Interviewer: What surface does this nanobody cover on its target, a WYL domain-containing protein?

Designer: A patch of helices, strands and loops that mixes hydrophobic and polar side chains. All the structures and binding effects here are computed, and however believable, none is measured.

Interviewer: The target sequence is: MNVYEALAEMRRLSEEDRSFSFSFMSYNPTKGTSDGIVYVRRGVLRHRETKEHNKNADLIEGYTDLETGEPRRFYQPLLMTFNGQKLILV

The starting nanobody is: QWQLVESGGGLVQAGGSLRLSCTASGFTLSTFHVGWYRQTAGNEREWVAFIFTDGSAIYADSVKGRFTISRDNAKNTVYLQMNSLKPEDTAVYYCAALRREGGRFQTYWGQGTPVTVSS

Here is the predicted structure of the unmutated complex.
Amino acid sequence: MNVYEALAEMRRLSEEDRSFSFSFMSYNPTKGTSDGIVYVRRGVLRHRETKEHNKNADLIEGYTDLETGEPRRFYQPLLMTFNGQKLILV
Amino acid sequence: QWQLVESGGGLVQAGGSLRLSCTASGFTLSTFHVGWYRQTAGNEREWVAFIFTDGSAIYADSVKGRFTISRDNAKNTVYLQMNSLKPEDTAVYYCAALRREGGRFQTYWGQGTPVTVSS
Repeated sequence: MNVYEALAEMRRLSEEDRSFSFSFMSYNPTKGTSDGIVYVRRGVLRHRETKEHNKNADLIEGYTDLETGEPRRFYQPLLMTFNGQKLILV
Repeated sequence: QWQLVESGGGLVQAGGSLRLSCTASGFTLSTFHVGWYRQTAGNEREWVAFIFTDGSAIYADSVKGRFTISRDNAKNTVYLQMNSLKPEDTAVYYCAALRREGGRFQTYWGQGTPVTVSS
């Protein structure tokens, strides 16, 4: 499965209010560093943010972690797994 | 005619250094995020490093402290400085330019440059 296919499926499931698991490499924009891989056991995507709030917003996906209720974000090309499947960037 | 071309690969002894270049022609690389990936025979491509349009960078754990990604927008080029090379770094290295176009992000790949690190 490639990253485009996974993102499309995540969007489709989120529109149906169905959760999924995924993992991604974190990125801290304040420090410019990563704190390692983040694993989300139950998440849904939120509405996409505009570039006006972040120069890199064109690649950002917002999600809600359903286990904590917290809104979080990840960068699309840093997406690593989806529902247990390893992803390929094509 | 959009093109990404990697260069700078070759044969180097373990502990040595190489600098890879990724140069765009036919488009302006400064509006793209750029990643370096590597691939060994029989395996999937592995992410190595990523530089955002704002110049911030992130690295895979296996290369942190040894590799540095940078961009020179005036030369339409992104670099990967590879220091303290190990035989495990032997691979074909690819750059990719990425940005959102319309409803999804798009990825444009180079053809790859081989790197061999001898023990």

Numbering runs sequentially along each chain, with no antibody scheme. What does Ser56→Asp do in the binder's CDR2?

Designer: It is expected to hurt, so the starting design remains the current lead. Neither can be placed reliably on the target, leaving no contacts to explain the difference.

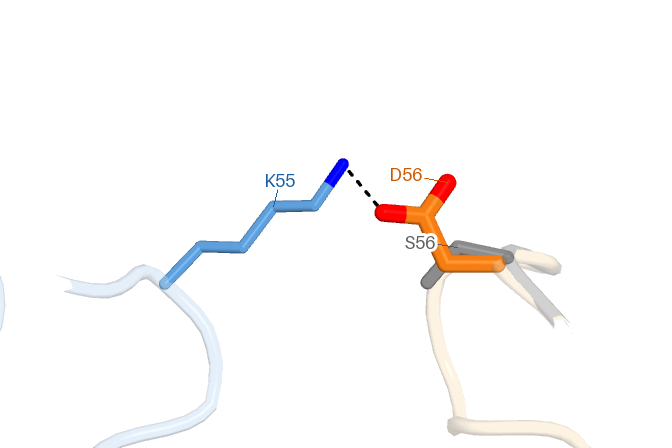
Ser56→Asp near target Lys55, with the old binder laid onto the new pose, the old side chain gray, the new one orange and target residues blue. These views use one predicted model apiece and draw its polar contacts as dashes; the description keeps to bonds found in a majority of the models.

Interviewer: And Leu98→Gly + Gln106→Gly in CDR3?

Designer: This variant ranks lower. Two side chains are stripped away, but the pose is still uncertain, and so is the cause.

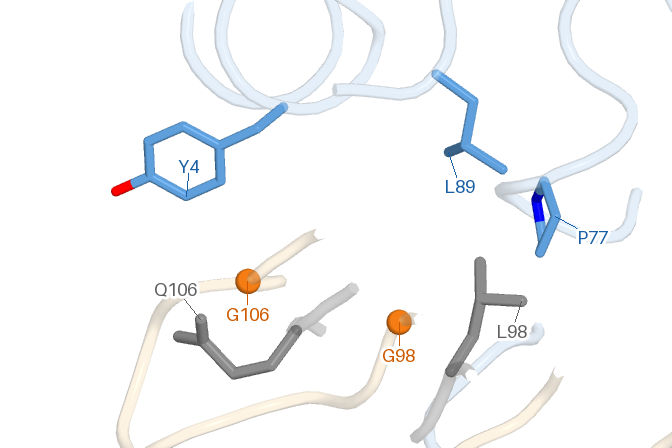
Leu98→Gly + Gln106→Gly with target Tyr4, Pro77 and Leu89.

Interviewer: What about Thr53→Leu + Ile58→Val in CDR2?

Designer: The pair is predicted to bind better and becomes the current lead. A defined pose appears, with Val58 against target Tyr27 and Leu78, while Leu53 makes no consistent contact. Neither replacement can take the credit alone.

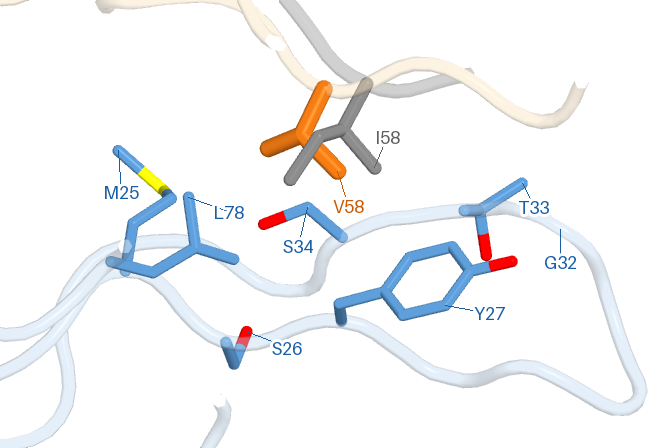
Ile58→Val with target Met25, Tyr27, Ser34 and Leu78.

Interviewer: How does His33→Gln in CDR1 fare?

Designer: It ranks far lower. His33 hydrogen-bonds to target Asp58 and rests against Leu59; with glutamine, the pose becomes unreliable. The flexible amide probably cannot fill both roles of the ring.

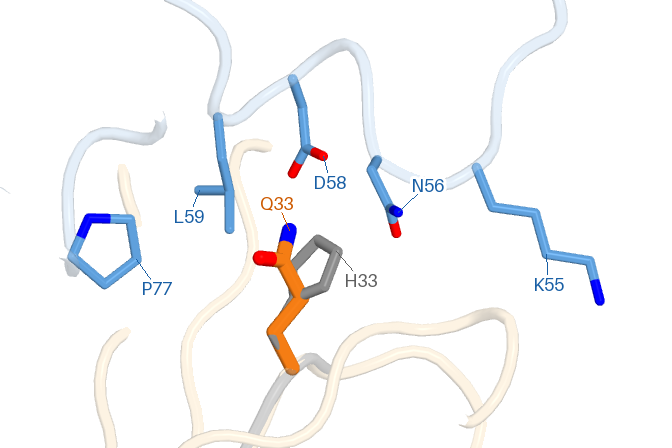
His33→Gln, laid onto the earlier pose, with target Asn56, Asp58 and Leu59.

Interviewer: And Phe105→Leu in CDR3?

Designer: It ranks about the same, and phenylalanine stays. The ring lies against target Tyr4, Leu59, Gln76 and Leu89, whereas leucine only grazes the last three. The contacts don't explain the tie.

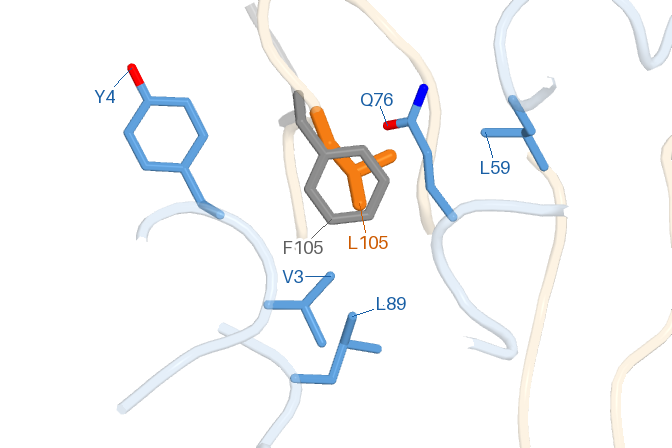
Phe105→Leu with target Tyr4, Leu59, Gln76 and Leu89.

Interviewer: What does Thr107→Ala do in the same loop?

Designer: It is expected to help greatly and is kept. Threonine contacts target Leu89 and Val90 and hydrogen-bonds to the Val90 backbone, while alanine retains just Leu89. A smaller residue may let the loop settle more comfortably, outweighing the lost bond.

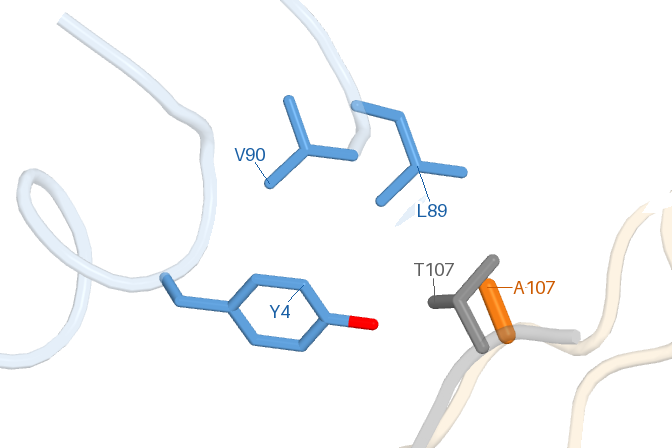
Thr107→Ala with target Tyr4, Leu89 and Val90.

Interviewer: What about Leu98→Ile?

Designer: That ranks higher and joins the current lead. Isoleucine keeps leucine's contact with target Pro77 and adds Leu59. Branching nearer the backbone seems to suit this hydrophobic spot.

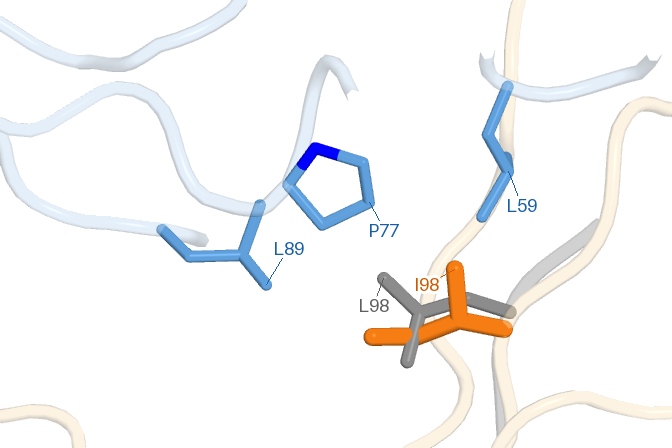
Leu98→Ile with target Leu59, Pro77 and Leu89.

Interviewer: And Phe105→Ile?

Designer: This variant is predicted to bind worse. Phe105 now spans target Val3, Tyr4, Leu59, Gln76, Pro77 and Leu89. Isoleucine preserves a backbone hydrogen bond to Tyr4 but reaches only Tyr4 and Gln76. Binder Phe52 picks up target Leu59, and binder Ile98 trades Leu59 for Leu89, apparently without making up for the ring.

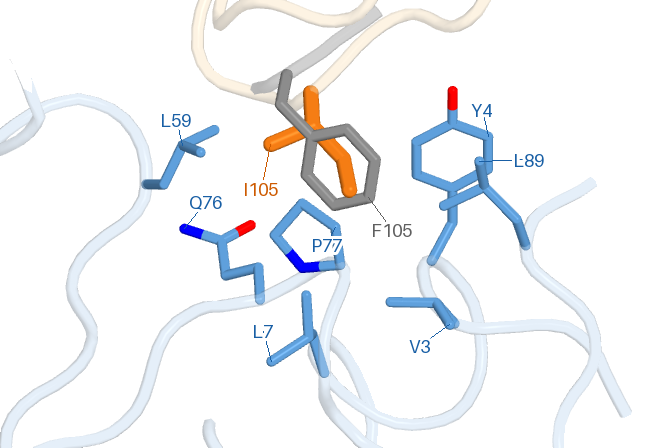
Phe105→Ile with target Val3, Tyr4, Leu59 and Gln76.

Interviewer: How does Phe105→Leu do on the current lead?

Designer: Here it ranks lower. Leucine holds only target Pro77 and loses the backbone bond. Binder Phe52 and Ile98 shift as before, and Ile98 also loses target Pro77. A replacement that is neutral in one design can evidently become costly once its neighbors change.

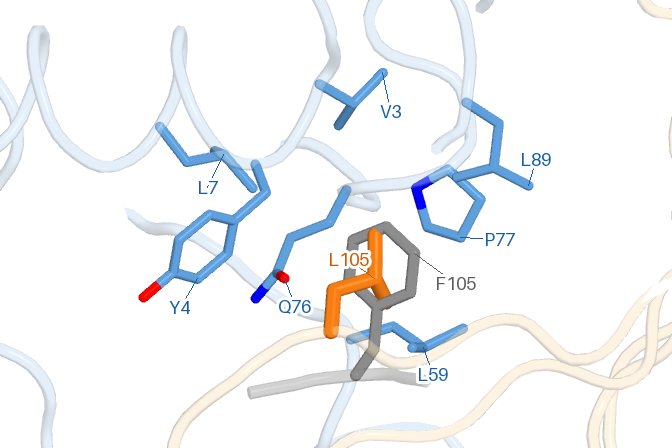
Phe105→Leu with target Tyr4, Leu59, Pro77 and Leu89.

Interviewer: What happens with Ile98→Asp?

Designer: It is expected to hurt badly. Isoleucine sits against target Leu59 and Pro77, and with aspartate no dependable pose remains. Burying a charge among nonpolar groups is the likely problem.

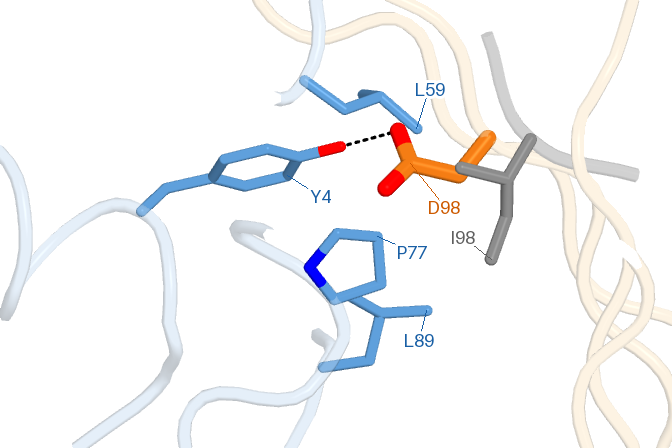
Ile98→Asp with target Tyr4, Leu59, Pro77 and Leu89.

Interviewer: And Arg104→Ile in CDR3?

Designer: It ranks lower. Both side chains contact target Tyr4, and isoleucine adds target Leu7, as does binder Phe105. Those gains don't explain the drop, though arginine may simply suit a position near water.

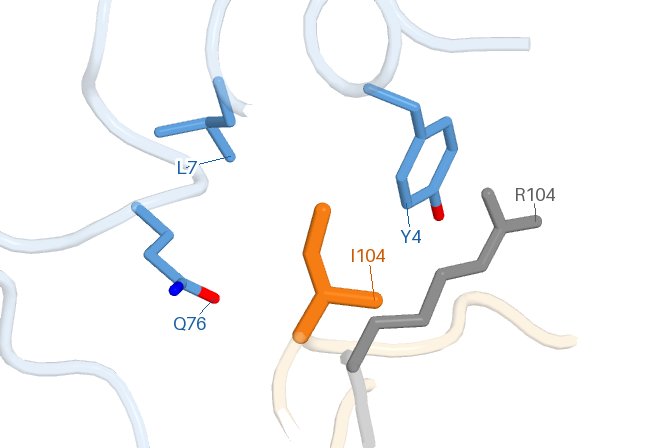
Arg104→Ile with target Tyr4, Leu7 and Gln76.

Interviewer: Back in CDR2, what about Leu53→Trp?

Designer: The variant is predicted to bind far worse. Leu53 now leans on target Lys55, and tryptophan exchanges that for a hydrogen bond to Asn56. Binder His33 loses target Asn56, and binder Arg100 loses its backbone bond to target Asp58. The bulky ring may disturb the neighboring loops.

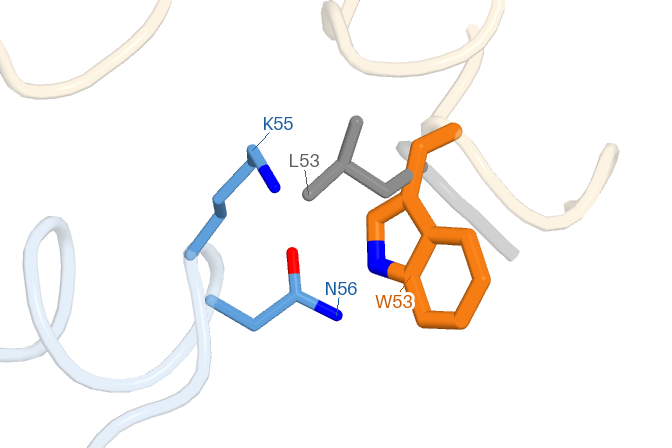
Leu53→Trp with target Lys55 and Asn56.

Interviewer: How about Phe105→His?

Designer: That ranks far lower. Phenylalanine's broad contacts give way to an uncertain pose. Histidine is also aromatic, but probably too polar for this largely hydrophobic patch.

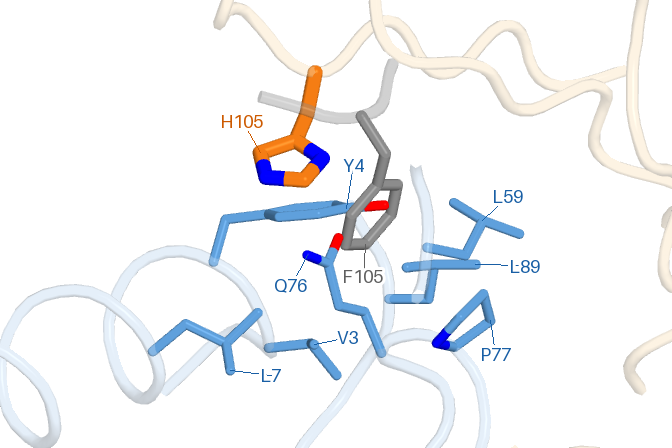
Phe105→His with target Val3, Tyr4, Leu59 and Leu89.

Interviewer: What does the reversal Leu53→Thr + Val58→Ile do?

Designer: It is expected to hurt greatly. Threonine leaves target Lys55 and only brushes Asn56. Val58 meets target Met25, Tyr27, Ser34 and Leu78, while isoleucine keeps just Tyr27 and Leu78. Binder His33 loses its contact with target Asn56, binder Asp54 its hydrogen bond there, and binder Phe50 its contact with target Leu59. The existing pair seems to help seat the surrounding residues, and it stays.

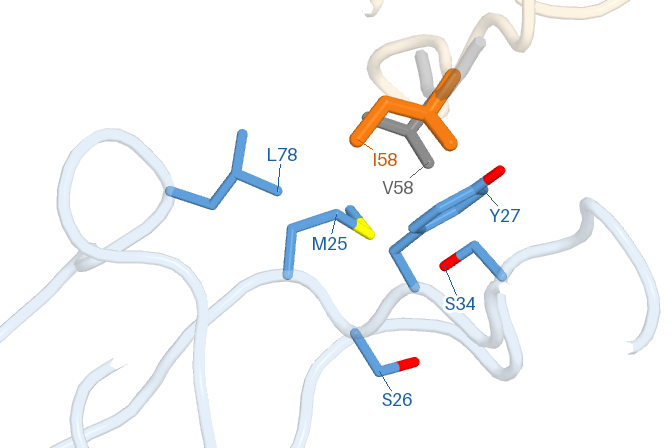
Val58→Ile with target Met25, Tyr27, Ser34 and Leu78.

Interviewer: And the reversal Ala107→Thr?

Designer: It ranks far lower. Alanine now lightly touches target Tyr4, Leu89 and Val90, and threonine only Val90. Such faint contacts hardly explain so large an effect, but the swap favors alanine in both directions.

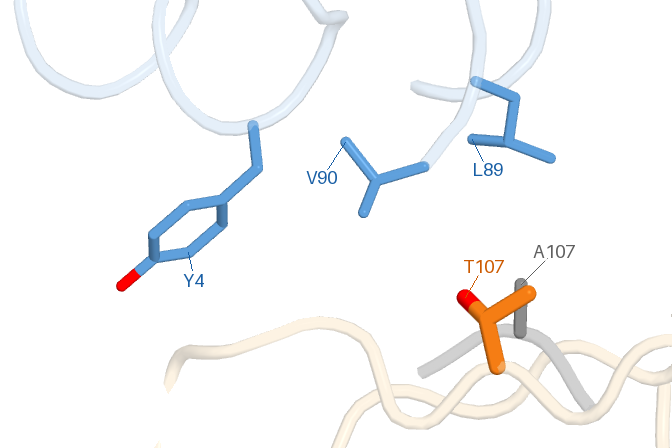
Ala107→Thr with target Tyr4, Leu89 and Val90.

Interviewer: What about Ser56→Gly in CDR2?

Designer: This variant is predicted to bind better and becomes the current lead. Serine rests on target Tyr27 and hydrogen-bonds to it, whereas glycine just skims Tyr27 and Gly32. Binder Asp54 gains packing against Tyr27, though binder Ile98 loses target Leu59. Removing the side chain may give the loop room, which would also fit the larger aspartate ranking lower at this position.

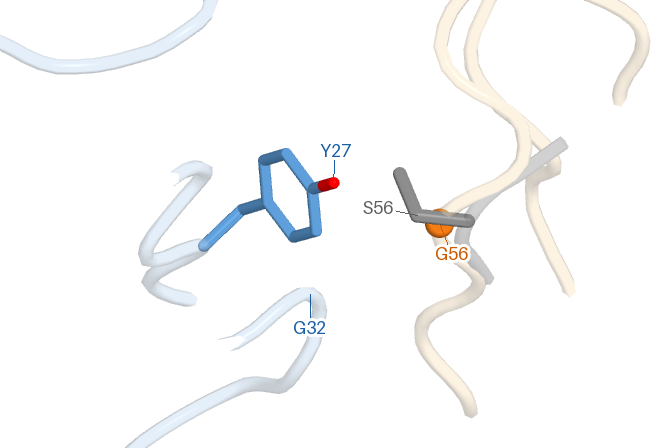
Ser56→Gly with target Tyr27 and Gly32.

Interviewer: And Asp54→Ser nearby?

Designer: The ranking is essentially unchanged, so aspartate stays. It hydrogen-bonds to target Tyr27 and Asn56 and lies against both, plus Lys55. Serine bonds only to Asn56, through backbone and side chain. Binder Leu53 loses its backbone bond to that asparagine, and binder Val58 loses target Ser34. Holding Asn56 from position 54 may be enough.

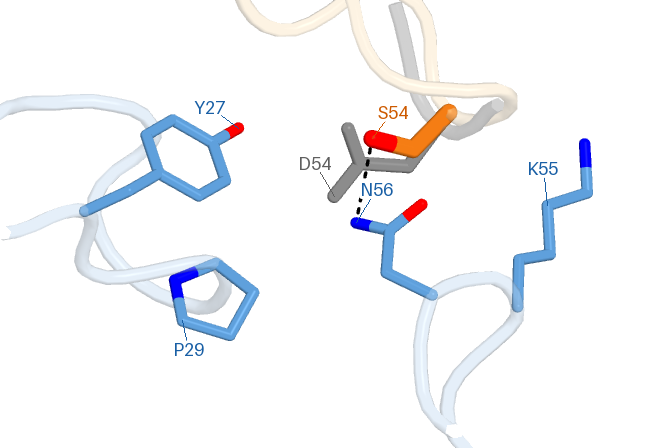
Asp54→Ser with target Tyr27, Pro29, Lys55 and Asn56.

Interviewer: Which design comes out best overall?

Designer: The one carrying Thr53→Leu + Ser56→Gly + Ile58→Val + Leu98→Ile + Thr107→Ala. It is predicted to bind far better than the start, with a confidently modelled interface.

Its sequence is: QWQLVESGGGLVQAGGSLRLSCTASGFTLSTFHVGWYRQTAGNEREWVAFIFLDGGAVYADSVKGRFTISRDNAKNTVYLQMNSLKPEDTAVYYCAAIRREGGRFQAYWGQGTPVTVSS

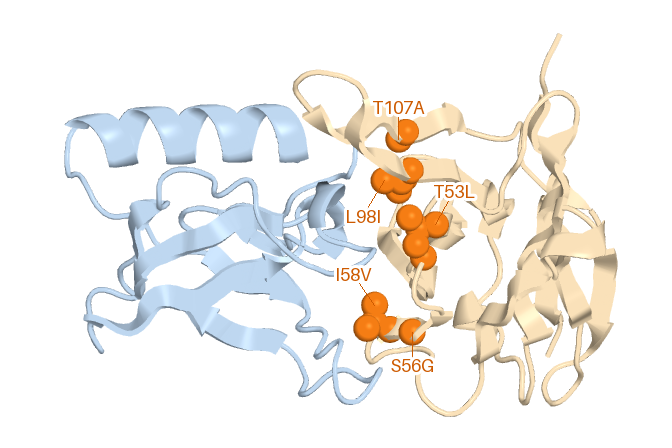
The final complex, with the target pale blue, the binder pale orange and side chains that differ from the start as orange spheres.

Interviewer: So what does this target want from a binder?

Designer: The predictions favor broad hydrophobic coverage with a few polar anchors. Binder Phe105 spans the patch around target Tyr4, Leu59 and Pro77, with Ile98 alongside. Binder Phe50, Phe52 and Val58 gather around target Leu78, as does framework Trp47, while framework Tyr37 and Trp109 cover target Leu89. For hydrogen bonds, binder His33 and Arg100 engage target Asp58, and aspartate or serine at binder position 54 holds target Asn56.

Elsewhere in the binder, the predictions favor glycine at 56, alanine at 107, arginine at 104 and Leu53 paired with Val58. They argue against aspartate at 98, tryptophan at 53, glutamine at 33 and smaller or more polar side chains at 105. On this surface, fit appears to matter more than an extra contact or hydrogen bond.